Edits to a nanobody against an Acidobacteriaceae periplasmic heavy metal sensor

An arginine directly after a pair of prolines marks the binding site on this target, a periplasmic heavy metal sensor from Acidobacteriaceae. It lies where an extended loop runs into the helical body of the protein. All structures and binding effects reported here came from computation, not from experiment.

Target sequence: MTGNSTASGSSSGSGVQFGPPRRWWDDKSAMKTVGISSEQKKNMDAIFDANKPAILSSYQSFLKEQSKLSAISKNSQADKASLFAQIDAVNQARASLQKTVAQMYLEIRQVMSSQQIEKLEKLQ

Starting nanobody sequence: QVQLQESGGGLVQPGGSLRLSCSASGSISSDDNMGWYRQALGKQRELVANIFNGWLILYIDSVKGRFTISRDNAKNMVYLQMNSLKPEDTAVYFCNAQVSIRIASLYFLSYWGQGTQVTVSS

Modelled complex:
């Protein structure tokens, strides 16, 4: 639930987490359900490869800013200005990651038919 | 819905090696993200290594060059080879799977194993 170790000896708990994109077109079941051709998969791979450096950089920045916030949160002497600045930094890094991934997904959708997009939405 | 089971922990001397294994079952896909986290006594759980469907591998700086994460999708297994172990690597190591809420989402459900203890001491 929180970032603090509440996972105890029972079956795994889960929480909603923010993270980097899946390559959903690599999943055989998703490919079959959506009807992705081998040529479309090749194009999606190329789109991913082109966007990968920006996505990686954004994800690493997000993880770094999250780690800094965690460290400040443990510091009983942290001042308000430092805490608020770091909260802002985390949110800015989150937004940047969202935008780099959204850019890639928009390009991915451009190689799909409207029927395929509908099928992708229904897999949710 | 996803169940994770770690194994391979134990007691080892500094400089030694261990290989952790994680078996995944349930509703998990080869393109779901998996990783290893660790939690030392009195500390927050921290990332050690992630492997994102085989395209991206990330390590925290303190383990780079010493730890190697790998994945066998046919067996639904994730491994962490830990070499040149140091006392500061002592922790409970947890396997993690991040399963997308939606297939194109940036939001994931996170599943955790029970953990396996790694102790590095002379």

Numbering is sequential along each chain rather than by an antibody scheme, and edits always refer to the binder. In the starting model, CDR3 paired backbone to backbone with the target loop at Gly15, Gln17 and Gly19, and reached the helices around Trp24. CDR1 faced the target's Arg22 and Asp27, while CDR2 lay against its Pro20 and the helix bearing Tyr59. Each mutant was made from, and compared with, the best design so far, called the incumbent.

With F108L and L109Y in CDR3, computed binding went down. Binder Phe108 had paired with the backbone of target Gln17 and rested on Gly19 and Pro20, whereas binder Leu109 had only grazed the loop. A flat ring may suit that surface better than leucine, but the mutant had no reliable pose with which to check this.

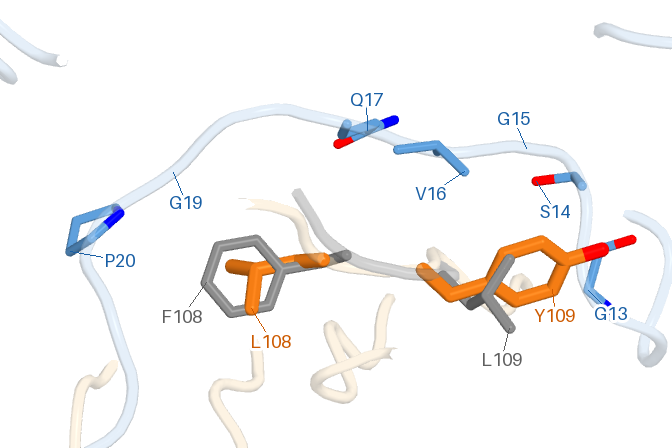
F108L and L109Y near target Gly15, Val16, Gln17, Gly19 and Pro20, with old side chains gray, new ones orange and target residues blue. These views use one predicted model apiece and draw its polar contacts as dashes; some don't hold up in repeat predictions, and the text doesn't count them.

The CDR3 mutant I103Y, Y107I, L109T was predicted to bind worse. Binder Ile103 had sat among the target's Trp24, Leu120, Leu123 and Gln124, and binder Tyr107 had covered Val16 and Phe18. Both hydrophobic contacts were altered at once, and the placement was too uncertain to assign a cause.

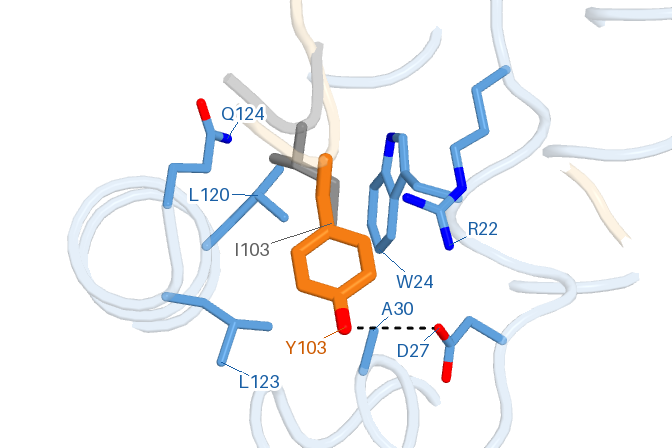
I103Y near target Arg22, Trp24, Leu120 and Leu123.

Combining S100V, I103M and Y107T in CDR3 lowered computed binding. Binder Ser100 had scarcely met target Arg22. As in the preceding mutant, the ring at position 107 was removed and no dependable pose emerged, although the other edits could equally have been responsible.

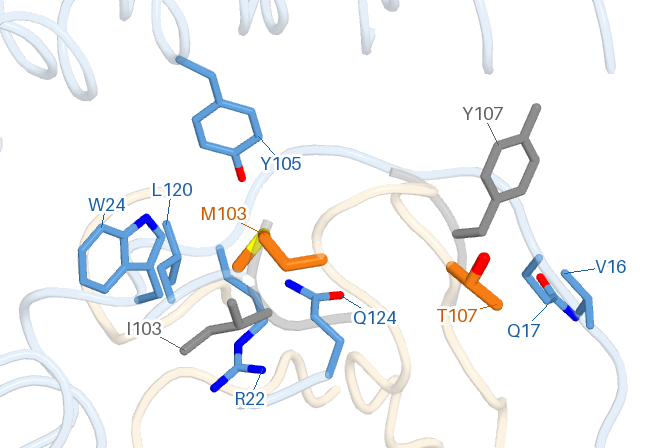
I103M and Y107T, laid onto the earlier design's pose, near target Val16, Gln17, Trp24 and Leu120.

For I103F, L106A and F108Y in CDR3, computed binding went up, and this mutant became the incumbent. Binder Phe103 kept target Trp24 and Leu123 and extended to Arg22, Asp27 and Ala30, suggesting room for a broad ring. Binder Ala106 gave up much of the leucine's packing, including target Val101, but kept Phe18 and the backbone bond to Gly19. Binder Tyr108 added a hydrogen bond to the target Pro20 backbone. The three contributions could not be separated.

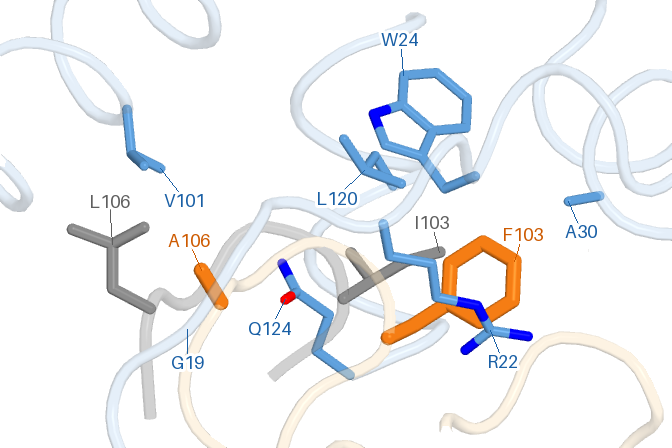
I103F and L106A near target Gly19, Arg22, Trp24, Ala30 and Val101.

A mutant carrying F52Y in CDR2 and S100Y in CDR3 was predicted to bind better, and both edits were kept. Binder Tyr52 retained its packing on target Pro20 and Tyr59 and gained a hydrogen bond to Tyr59. Binder Tyr100 lay against target Pro21 and Arg22 and bonded to the Pro20 backbone, which binder Tyr108 released. Tyrosine plausibly suits this region because its ring can cover proline while its hydroxyl finds a polar partner.

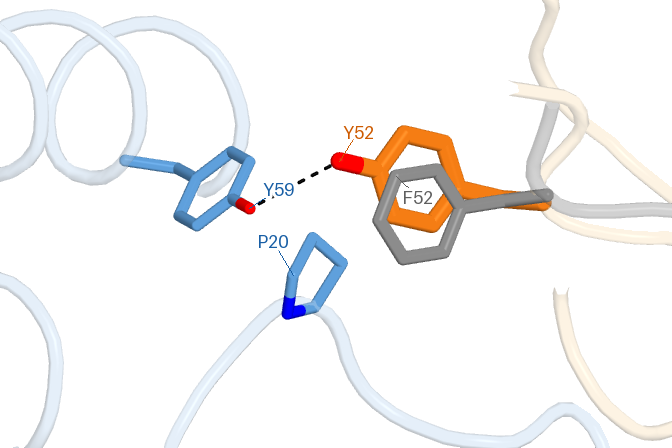
F52Y beside target Pro20 and Tyr59.

N53G in CDR2 raised computed binding and was carried forward. In this incumbent the asparagine had no lasting contact with the target, and the glycine made none either. The contacts did not explain the gain, though glycine may have eased the turn in CDR2.

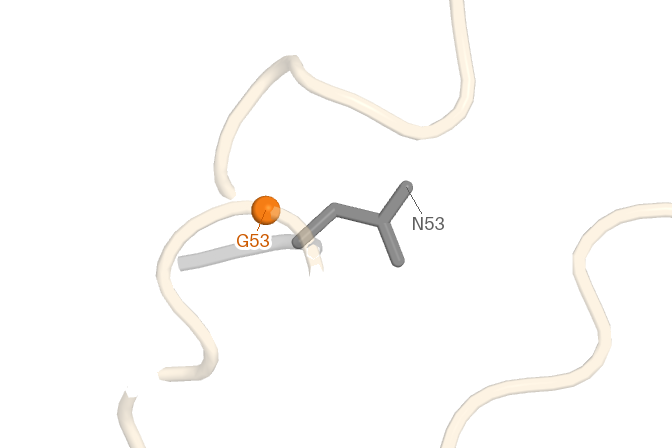
N53G, with no target residue close enough to be drawn.

After the CDR3 edits Y100S, F103I and A104G, computed binding fell sharply. Binder Ser100 hydrogen-bonded to target Arg22 but lost Pro20 and Pro21. Binder Ile103 no longer reached Arg22 or Ala30, and Gly104 lost the alanine's backbone bond to target Gln124. Shrinking three side chains probably left this surface poorly covered.

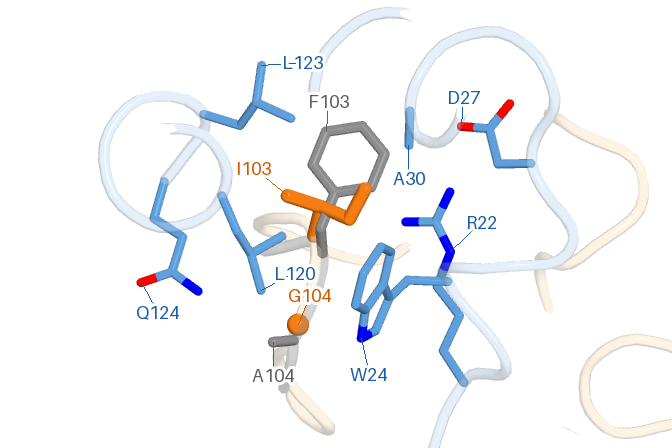
F103I and A104G near target Arg22, Trp24, Ala30, Leu123 and Gln124.

Y100L, Y107F and Y108L in CDR3 gave a mutant predicted to bind far worse. The edits removed two rings and three hydroxyls from residues lining the target loop, where binder Tyr100 had bonded to Pro20 and Tyr107 to nearby Gln98. No trustworthy pose was obtained, so the new contacts were unknown.

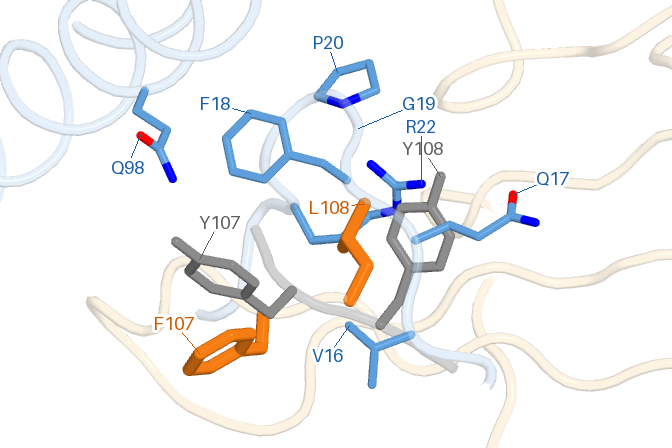
Y108L and Y107F near target Val16, Gln17, Phe18 and Gln98.

Y52Q alone, in CDR2, sent computed binding down. The glutamine found a hydrogen bond to the target Pro21 backbone but lost the packing on Pro20 and Tyr59 and the bond to Tyr59. A flexible polar side chain was apparently a poor substitute for a ring between these two cyclic residues.

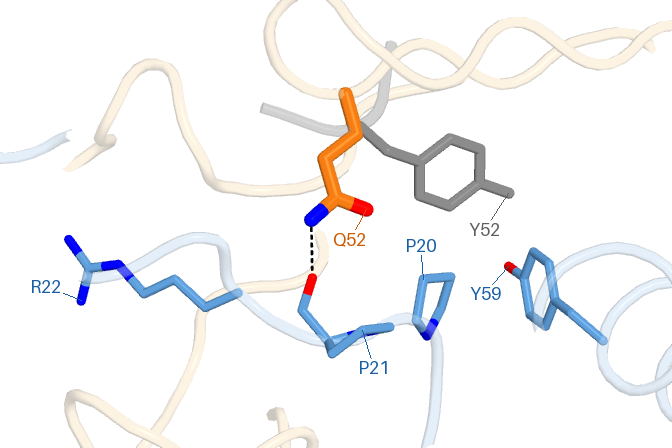
Y52Q near target Pro20, Pro21 and Tyr59.

With S29R in CDR1 and Y107W in CDR3, the nanobody was predicted to bind better, giving a new incumbent. Binder Arg29 formed a salt bridge with target Asp27, which the serine was no longer contacting. It also approached the like-charged Arg22, a repulsion perhaps offset by a new salt bridge from binder Asp32 to that arginine. Binder Trp107 traded the tyrosine's hydrogen bond for wider packing across target Val16, Gln17, Phe18 and Gln98. Either edit could have supplied the gain.

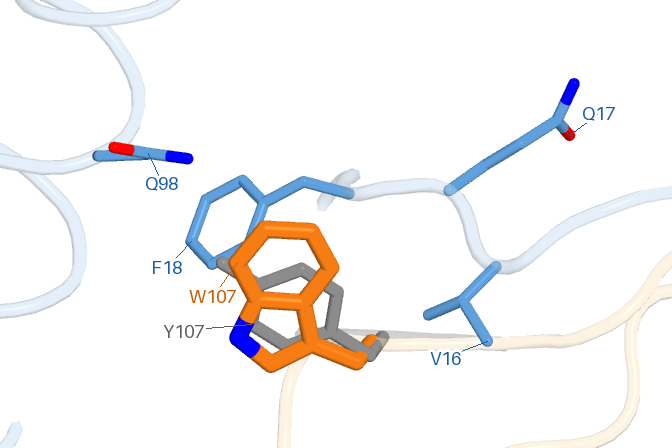
Y107W against target Val16, Gln17, Phe18 and Gln98.

Computed binding dropped steeply for Y52Q in CDR2 together with A106S and S110N in CDR3. Binder Gln52 again lost target Pro20 and Tyr59. Binder Ser106 added a bond to the target Gly19 backbone but lost Pro21, and Asn110 bonded to Gly13 instead of Gln17. The drop exceeded that for Y52Q alone in the earlier incumbent, suggesting a further cost from the CDR3 edits.

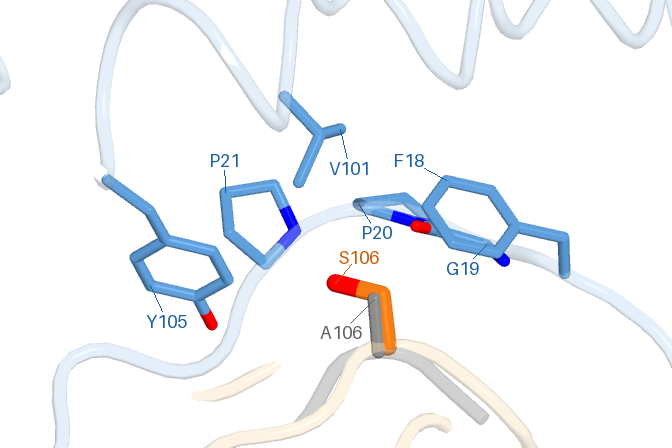
A106S near target Phe18, Gly19, Pro20 and Pro21.

The mutant with D31G in CDR1 and Y108R and L109N in CDR3 was predicted to bind worse. Binder Gly31 could not form the aspartate's salt bridge with target Arg22. Binder Arg108 preserved the backbone pairing with target Gln17 but left Phe18, and Asn109 only brushed Gly15 and Val16, where leucine had packed. Polar side chains may have covered this loop less well.

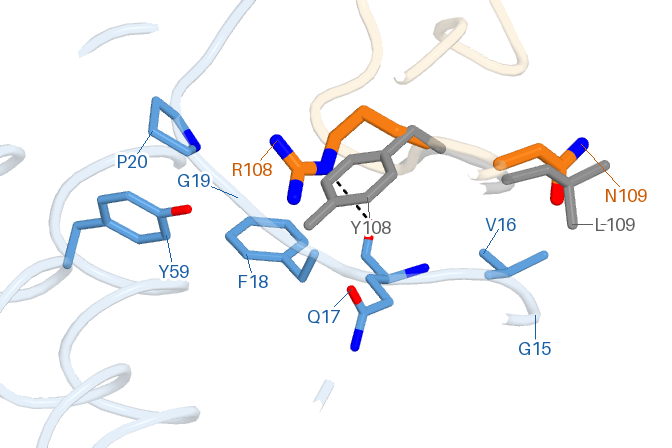
Y108R and L109N along target Gly15, Val16, Gln17, Phe18 and Gly19.

D31G in CDR1 with A104L in CDR3 left computed binding about level, and the incumbent was retained. The salt bridge from position 31 to target Arg22 was lost again, along with an unfavorable approach to Asp27. Binder Leu104 kept target Trp24 and Leu120 and reached Arg109, but lost the backbone bond to Gln124. Binder Asp31 thus appeared dispensable, although the pose shifted and the leucine may have compensated.

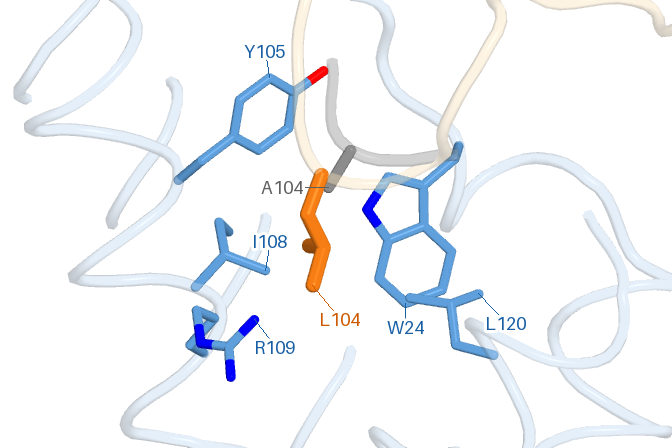
A104L near target Trp24, Arg109 and Leu120, with the old binder laid onto the new pose.

Y100S, F103I and Y108F restored three starting CDR3 residues, and computed binding went down by a wide margin. Binder Ser100 retained only target Arg22, Ile103 retained only Trp24 and Leu123, and Phe108 moved toward Gly19, Pro20 and Arg22. Both mutants combining Y100S with F103I showed large predicted losses, which pointed to one or both of these rings as important.

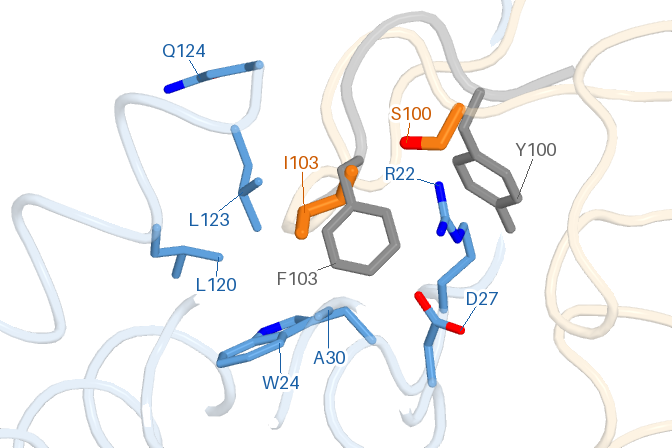
F103I and Y100S near target Arg22, Trp24, Asp27, Ala30 and Leu123.

Introducing L58I in CDR2 and A106V in CDR3 made predicted binding much worse. Binder Ile58 touched target Tyr59 as the leucine had. Binder Val106 gained target Val101 but lost Pro21, as did binder Tyr100, and binder Ala104 lost Trp24. The branched valine may have displaced CDR3, though L58I was not excluded as a cause.

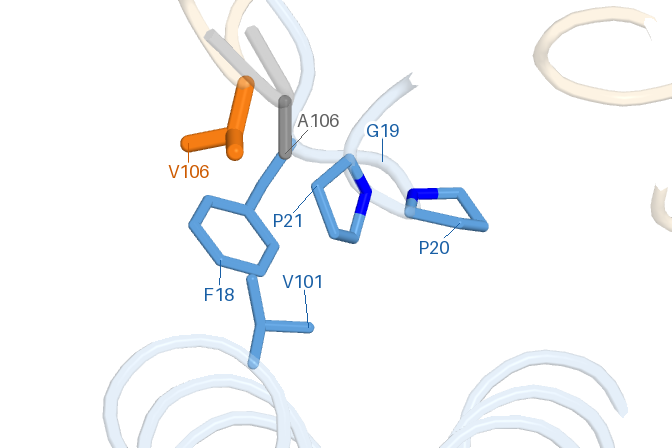
A106V near target Phe18, Gly19, Pro21 and Val101.

The single CDR3 edit W107G reduced computed binding. Glycine made only glancing contact with target Val16, Gln17 and Phe18, and none with Gln98. This isolated the tryptophan's contribution and implied that covering this largely hydrophobic patch mattered.

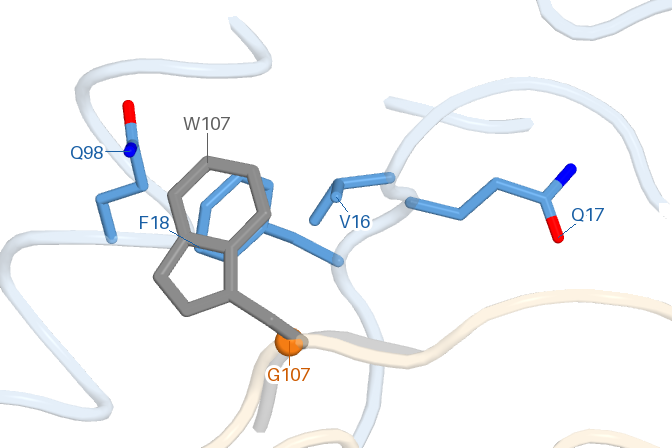
W107G near target Val16, Gln17, Phe18 and Gln98.

With D32S in CDR1 and A106P in CDR3, the design was predicted to bind worse. Binder Ser32 lost the salt bridge to target Arg22. Binder Pro106 kept a backbone bond to target Gly19 and reached Val101 and Tyr105, but it lost Pro21, as did binder Tyr100 and Trp55. Either the missing charge or the altered loop packing could account for the decline.

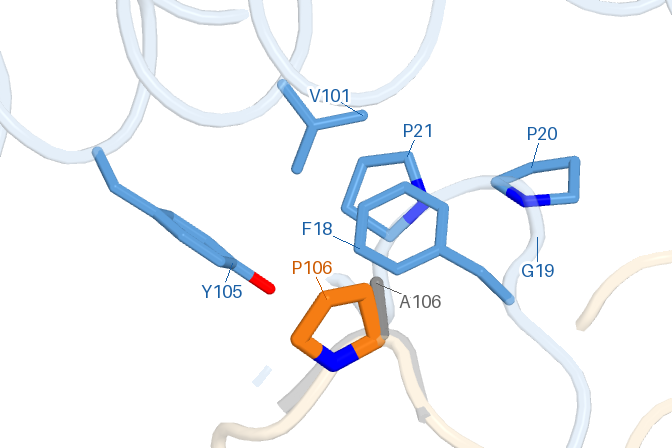
A106P near target Phe18, Gly19, Pro21, Val101 and Tyr105.

The best design overall was the incumbent established by S29R and Y107W, which also carried F52Y, N53G, S100Y, I103F, L106A and F108Y. It was predicted to bind far better than the starting nanobody, with a confidently modelled interface.

Final nanobody sequence: QVQLQESGGGLVQPGGSLRLSCSASGSIRSDDNMGWYRQALGKQRELVANIYGGWLILYIDSVKGRFTISRDNAKNMVYLQMNSLKPEDTAVYFCNAQVYIRFASAWYLSYWGQGTQVTVSS

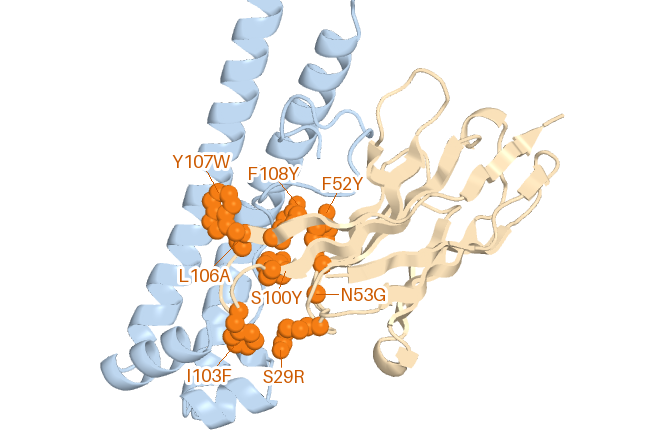
The final complex, with the target pale blue, the binder pale orange and side chains that differ from the start as orange spheres.

For this target, the predictions favored a CDR3 that paired with the loop backbone at Gln17 and Gly19 and laid aromatic side chains over the surrounding surface. Single edits supported a ring at binder position 52, tyrosine against target Pro20 and Tyr59, and a large side chain at 107, tryptophan over Val16 and Phe18. They also favored glycine over asparagine at binder position 53. Combined edits supported binder Tyr100 on target Pro21 and Arg22, Phe103 beside target Trp24, and a ring at binder position 108. Evidence was weaker for the charge pairs of binder Arg29 with target Asp27 and binder Asp32 with target Arg22, while binder Trp55 made broad contacts but was never varied.

The predictions disfavored exchanging the varied rings for small, aliphatic or flexible polar residues, even when new hydrogen bonds formed. They also argued against serine, valine or proline in place of binder Ala106. Although none was tested alone, each coincided with weaker computed binding and the loss of binder Tyr100's contact with target Pro21.